User: The target is a DUF2524 domain-containing protein from Bacillales: MATRASVDQHINRAEEACKYALEQLEVANQQEHYNTTEYIDAQMMLNESYMELQKLMLSSNKQQKERLYRMQLQINRIQNDMILDQQNLLM
The starting design is a 91-residue minibinder: SIEEEAEEIIEKSKKVLKKVKEISVKDLKKIVIKIIEEAIEEFKDSDALSESDKQLLKKLKRAVKKTDSKRFLIAVLLQVLQIAVKALANQ

Predicted structure:
């Protein structure tokens, strides 16, 4: 069974990944020919956080599952913004 | 089984992502299209994915065929990986 401290730690790491990804999305939006290394790193970090939260949910009680799910929704929103922004630029 | 099919998609996606910086745009495009096609076929008659997620896979396939952006191909592959993880979690 996952502990509250373990869930808190994973949520905090996911929040840091989200912050980094939002910063990289903002930089990409400001630059016409933005080089993508940090952007790709952000995409990978968001995905890794998403998968870590999913795994932790399997061993979490109902209350902690809800917290983890809400964090995953935040990750998905940023991931969607990163896809739609690139798709719009290519159209 | 859906579990085995989801795990196969996940493993293929992770292997590609581990070497993604070394893969050419041309080769990555082919690999991503093939992975999406496999996911569409394997999940089409399954309740493991919502109808919305099944449609998203089809939309992502069409978008990938129109692009030569490596950032976009990586974003799509990460989304496909997360969809497969969701399918596995629903088992």
């Amino acid at each position: 069974m996952a502990t509250r401290a373990s869930v808190d730690q994973h949520i905090n790491r996911a929040e840091e990944a989200c912050k980094y990804a939002l910063e990289q999305l903002e930089v990409a939006n400001q630059q016409e020919h933005y080089n993508t290394t940090e952007y790709i790193d952000a995409q990978m970090m968001l995905n890794e956080s998403y998968m870590e939260l999913q795994k932790l949910m399997l061993s979490s009680n109902k209350q902690q599952k809800e917290r983890l799910y809400r964090m995953q929704l935040q990750i998905n929103r940023i991931q969607n913004d990163m896809i739609l922004d690139q798709q719009n630029l290519l159209m | 089984s859906i579990e085995e099919e989801a795990e196969e998609i996940i493993e293929k996606s992770k292997k590609v992502l581990k070497k993604v910086k070394e893969i050419s745009v041309k080769d990555l495009k082919k690999i991503v299209i093939k992975i999406i096609e496999e996911a569409i076929e394997e999940f089409k008659d399954s309740d493991a994915l919502s109808e919305s997620d099944k449609q998203l896979l089809k939309k992502l396939k069409r978008a990938v065929k129109k692009t030569d952006s490596k950032r976009f191909l990586i974003a799509v592959l990460l989304q496909v990986l997360q969809i497969a993880v969701k399918a596995l979690a629903n088992q």
Where do they meet?

Advisor: The binder's helix 4 lies against a largely helical target surface that mixes hydrophobic I40, M51 and I83 with polar Q43, N47, N76 and Q79. Binder helix 1 also reaches target D41, M44 and M51. Every structure and binding effect described here is computed, not measured.

User: What does A63K/Q79R do to the starting design?

Advisor: It is predicted to boost binding and becomes the running best. In helix 4, binder Q79 only grazes target N80 and I83, whereas the longer arginine hydrogen-bonds to target N76. Position 63, in helix 3, has no steady contact before or after. That suggests arginine matters more, though neither mutation is isolated.

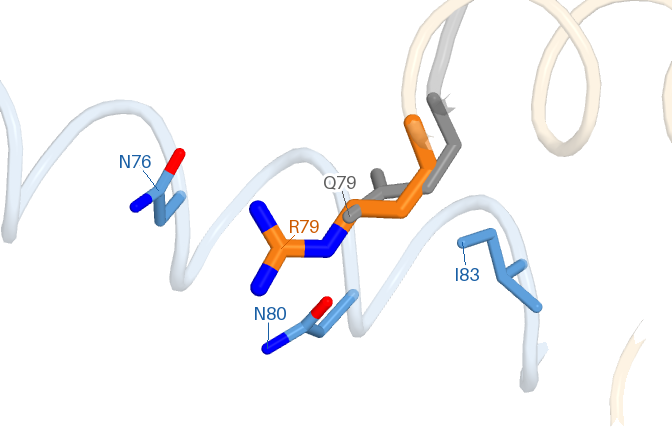
Q79R near target N76, N80 and I83, with the old side chain gray, the new one orange and target residues blue. The close-ups each come from a single predicted structure, whose polar contacts are dashed; only those that persist from model to model count as bonds in the text.

User: What about R71V/A89E?

Advisor: This is a predicted loss. Both positions are in helix 4. Valine keeps arginine's packing on target T36 and Y39 and its backbone hydrogen bond to Q43. Glutamate packs on and hydrogen-bonds to target Q54, which alanine hardly reaches. These contacts do not explain the loss.

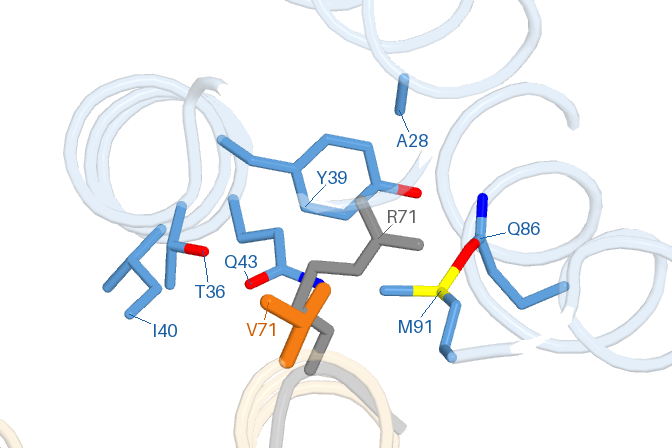
R71V with target T36, Y39, I40 and Q43.

User: And R79L?

Advisor: The modelled interaction gets weaker, and the binder can no longer be placed reliably. Leucine cannot make arginine's hydrogen bond to target N76, so this spot probably needs a polar side chain.

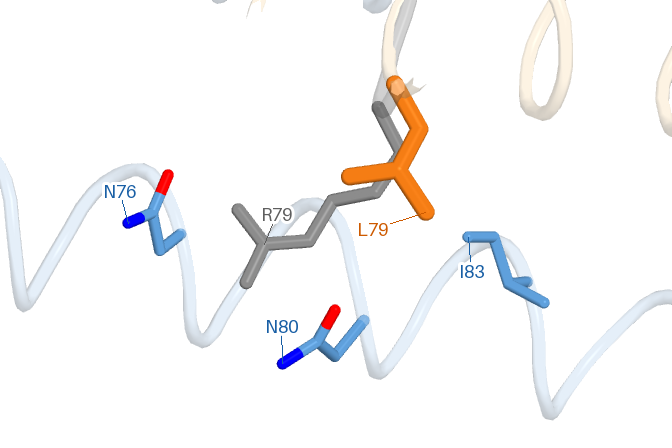
R79L beside target N76, N80 and I83.

User: How does L81I fare?

Advisor: It is predicted to diminish binding. Leucine, in helix 4, rests against target M51, while isoleucine only brushes M51 and N47. Binder L17 and K21 also lose their contacts, including K21's salt bridge to target D41. Branching nearer the backbone seems to fit less well.

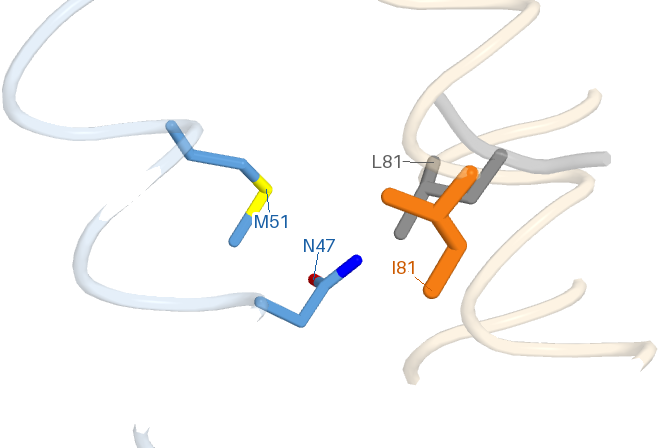
L81I next to target N47 and M51.

User: What happens with L78A/V85P?

Advisor: The pair brings a predicted loss, with no reliable binding arrangement. Binder L78 normally lies against target Q43 and N47, and V85 against M51. Alanine removes bulk and proline can distort helix 4, so either could be responsible.

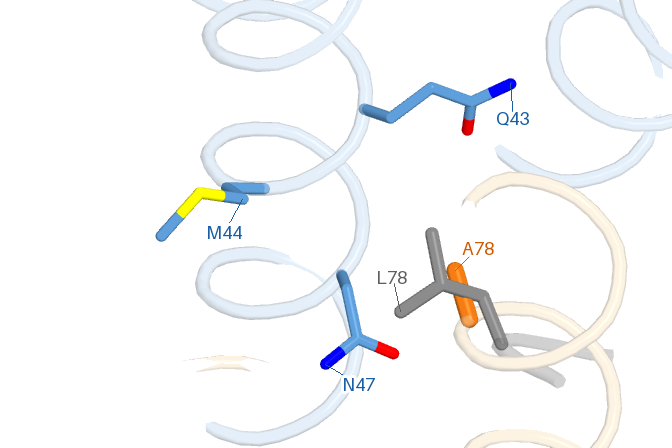
L78A with target Q43, M44 and N47.

User: What about F72L?

Advisor: A predicted gain makes this the running best. Near the start of helix 4, phenylalanine touches target I83 and Q87. Leucine keeps only I83, but binder K63 now reaches that residue too. A smaller, nonaromatic side chain may let the binder settle better there.

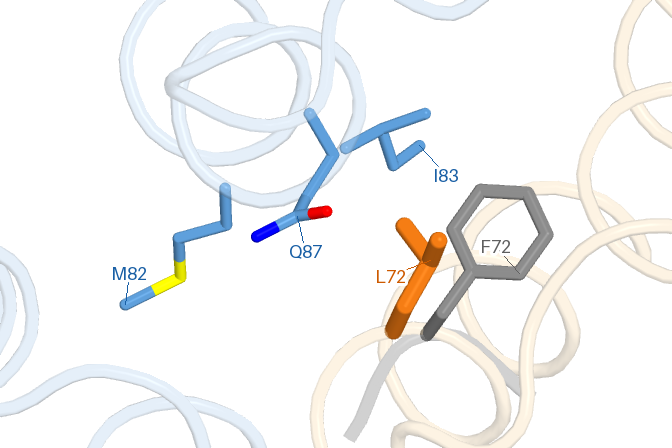
F72L near target M82, I83 and Q87.

User: And T67S/A75G?

Advisor: The modelled interaction gets stronger, so both mutations are carried forward. Loop position 67 has no steady contact either way. In helix 4, glycine gives up most of alanine's packing on target I83. Binder R79 gains packing on target N76 and Q79, while binder K21, K63 and I74 lose contacts. Removing the methyl may let the helix resettle, but neither mutation is isolated.

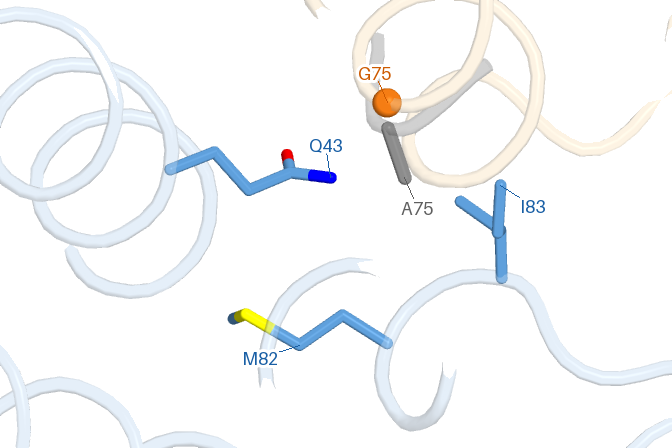
A75G beside target Q43, M82 and I83.

User: What does L17F/L72F do?

Advisor: It causes a large predicted loss. F17, in helix 1, touches target M44 as leucine does, and F72 regains target Q87 alongside I83. However, binder L81 loses target M51, R79 loses target Q79, and Q82 loses its hydrogen bond to target N76. This fits the earlier preference for leucine at 72, though F17 may contribute.

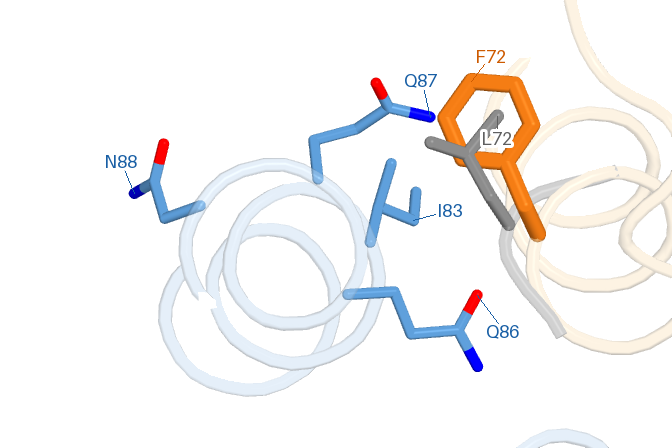
L72F with target I83, Q86 and Q87.

User: How about L72I/Q82T?

Advisor: This is predicted to boost binding greatly and becomes the running best. Isoleucine still sits on target I83. In helix 4, threonine keeps glutamine's packing on target Y50 and hydrogen bond to target Q79, but drops M51 and N76. Binder helix 3 now engages, with L60 and K63 on target I83 and K59 on L84, while K21's salt bridge goes. The benefit may come from that reseating, and belongs to the pair.

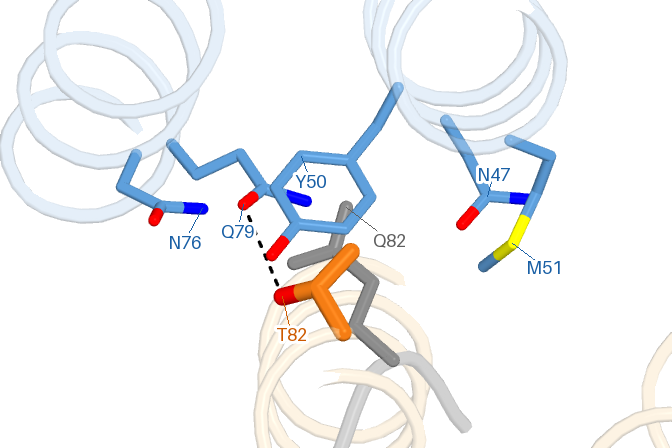
Q82T among target Y50, M51, N76 and Q79.

User: What about R71M?

Advisor: Predicted binding is about the same, so the running best stays. Methionine preserves packing on target T36, Y39 and I40 and the backbone hydrogen bond to Q43, and adds L89. Arginine's charge appears dispensable here.

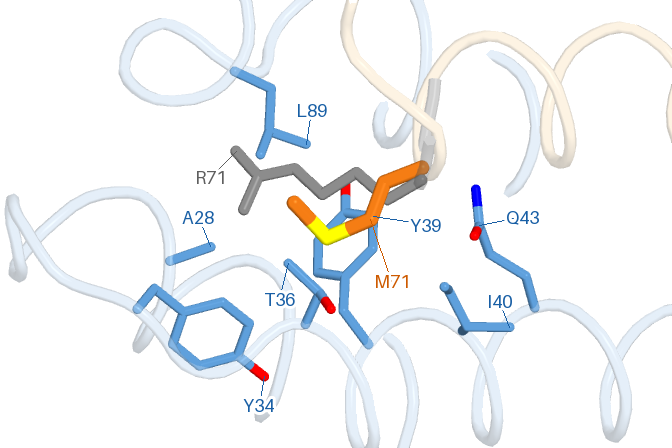
R71M with target T36, Y39, I40 and L89.

User: And K63I/R71W?

Advisor: There is no real predicted change, and neither is kept. Isoleucine stays on target I83, trading lysine's contact with L84 for Q87. Tryptophan retains arginine's contacts and spreads onto target Y34 and Q86. The ring fits, but brings no evident advantage in this pair.

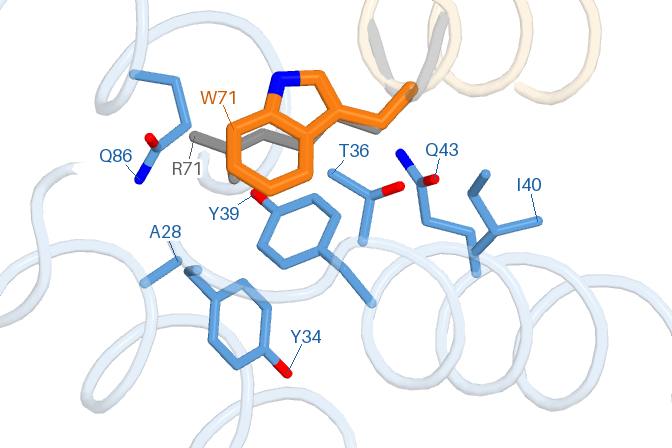
R71W near target Y34, Y39, I40 and Q86.

User: What happens with R79E/T82P?

Advisor: The modelled interaction gets much weaker, and the binder's placement becomes uncertain. In the running best, R79 lies along target N76, Q79 and I83 and hydrogen-bonds to N80. Glutamate is shorter and reverses the charge. Proline lacks the hydroxyl of T82, which hydrogen-bonds to target Q79, and may kink helix 4. Either change could disrupt this polar patch.

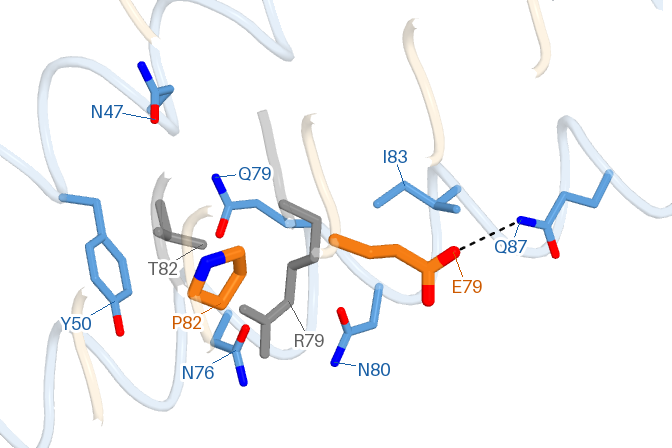
T82P and R79E with target Y50, N76, Q79 and N80.

User: How does K63H/R79K fare?

Advisor: It is predicted to diminish binding sharply. Lysine at 79 keeps the hydrogen bond to target N80 but loses arginine's packing. Histidine exchanges packing on target I83 and L84 for a hydrogen bond to I83's backbone and contact with L89. The binder shifts, and its K59 and L60 lose their contacts. Positive charge alone may be insufficient at 79, although histidine could share the blame.

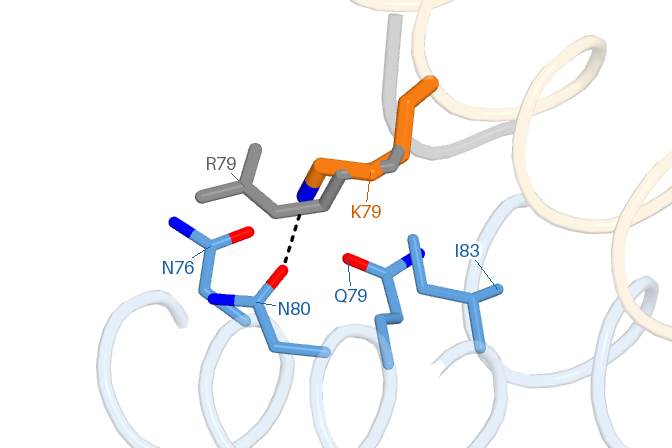
R79K beside target N76, Q79, N80 and I83.

User: What about R71L?

Advisor: The modelled interaction holds roughly level, and the mutation is not adopted. Leucine keeps arginine's contacts and adds target Y34 and L89. As with methionine, extra hydrophobic contact here brings no clear benefit.

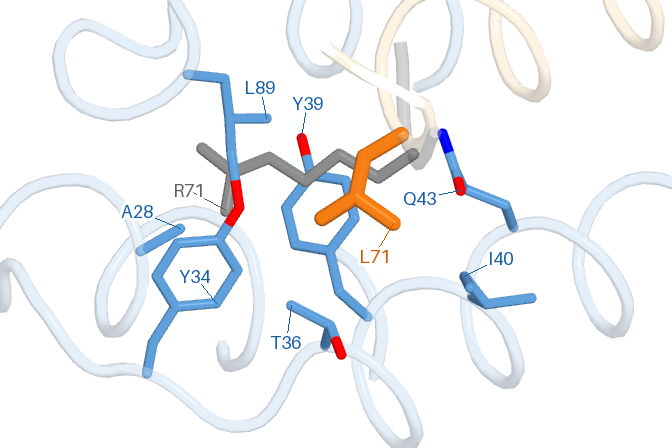
R71L with target Y34, Y39, I40 and L89.

User: And S24P/R71A?

Advisor: Predicted binding hardly moves, leaving the running best in place. Loop position 24 has no steady contact as serine or proline. Alanine loses target T36, keeps Y39, I40 and the backbone hydrogen bond to Q43, and gains N35. That bond needs no particular side chain, which may explain the tolerance at 71.

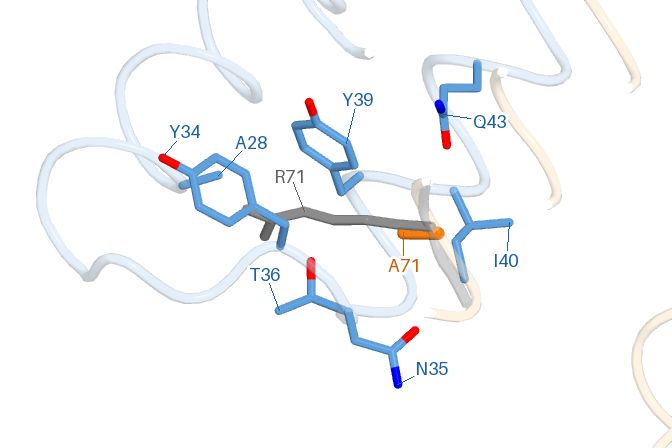
R71A near target N35, Y39, I40 and Q43.

User: What does K63R/V85A do?

Advisor: It leaves predicted binding essentially unchanged and is not carried forward. Arginine touches target L84 and L89, and hydrogen-bonds to I83's backbone in place of lysine's packing there. Alanine keeps target M51 but loses valine's packing on Y50 and Q54, gaining a backbone hydrogen bond to Q54. Both may be tolerated, or their effects may cancel.

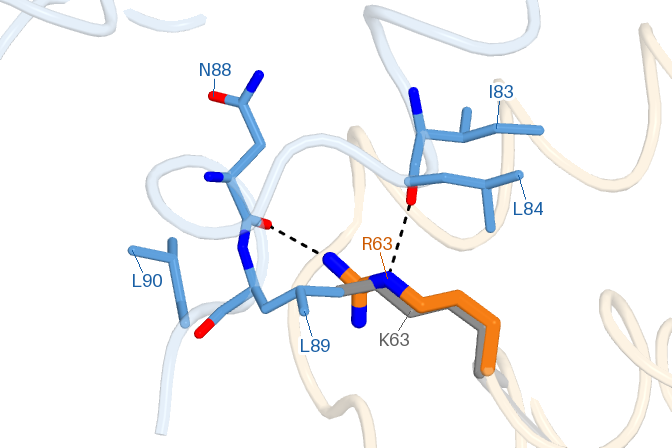
K63R with target I83, L84 and L89.

User: How about L60F?

Advisor: The prediction shows neither gain nor loss to speak of, so leucine stays. The ring, in helix 3, keeps target I83 and adds L84. Meanwhile binder R71 loses target T36 and V85 loses Y50, possibly offsetting the addition.

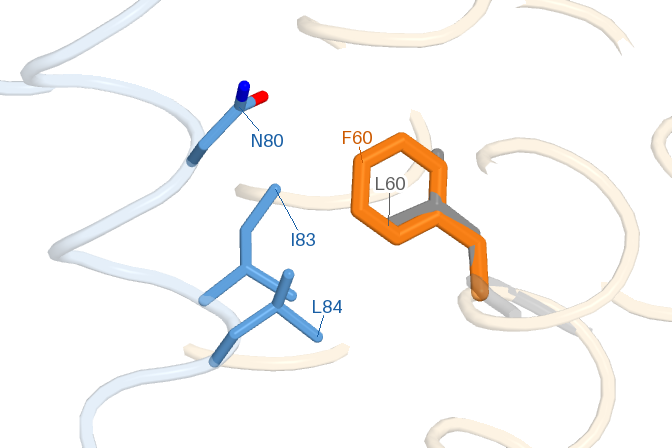
L60F beside target N80, I83 and L84.

User: Which design is best overall?

Advisor: The one carrying A63K/T67S/F72I/A75G/Q79R/Q82T relative to the start, a large predicted gain with a confidently modelled interface: SIEEEAEEIIEKSKKVLKKVKEISVKDLKKIVIKIIEEAIEEFKDSDALSESDKQLLKKLKRKVKKSDSKRILIGVLLRVLTIAVKALANQ

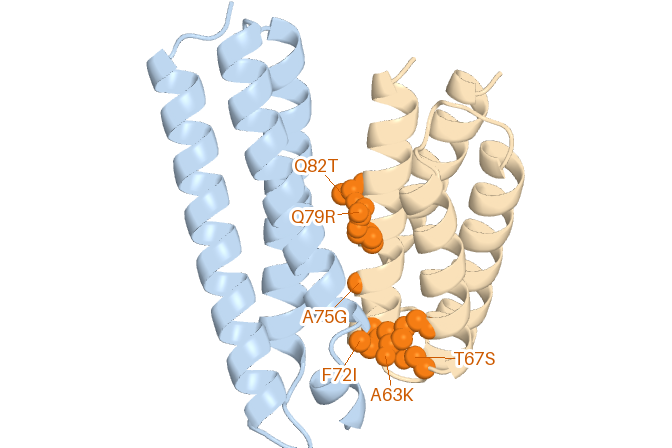
The whole final complex, with the target pale blue, the binder pale orange and side chains that differ from the start as orange spheres.

User: What does this target want from a binder?

Advisor: The predictions favor an unbroken helix 4 carrying most of the interface. They favor arginine at binder 79, packing along target N76, Q79 and I83 and hydrogen-bonding to N80, and leucine at 81 against target M51. Binder I74, L78 and V85 extend the nonpolar face over target I40, M44, Y50 and M51.

Around target I83 and L84, the best design places a moderate aliphatic side chain at binder 72, supported by V76 and by K59, L60 and K63 from helix 3. A small polar threonine at 82 and glycine at 75 suit the models, though each arrives with another mutation. Position 71 accepts side chains from alanine to tryptophan without clear predicted benefit.

The predictions argue against leucine at 79, isoleucine at 81 and phenylalanine at 72. On evidence from paired mutations, they also discourage lysine or glutamate at 79, proline at 82 or 85, and alanine at 78.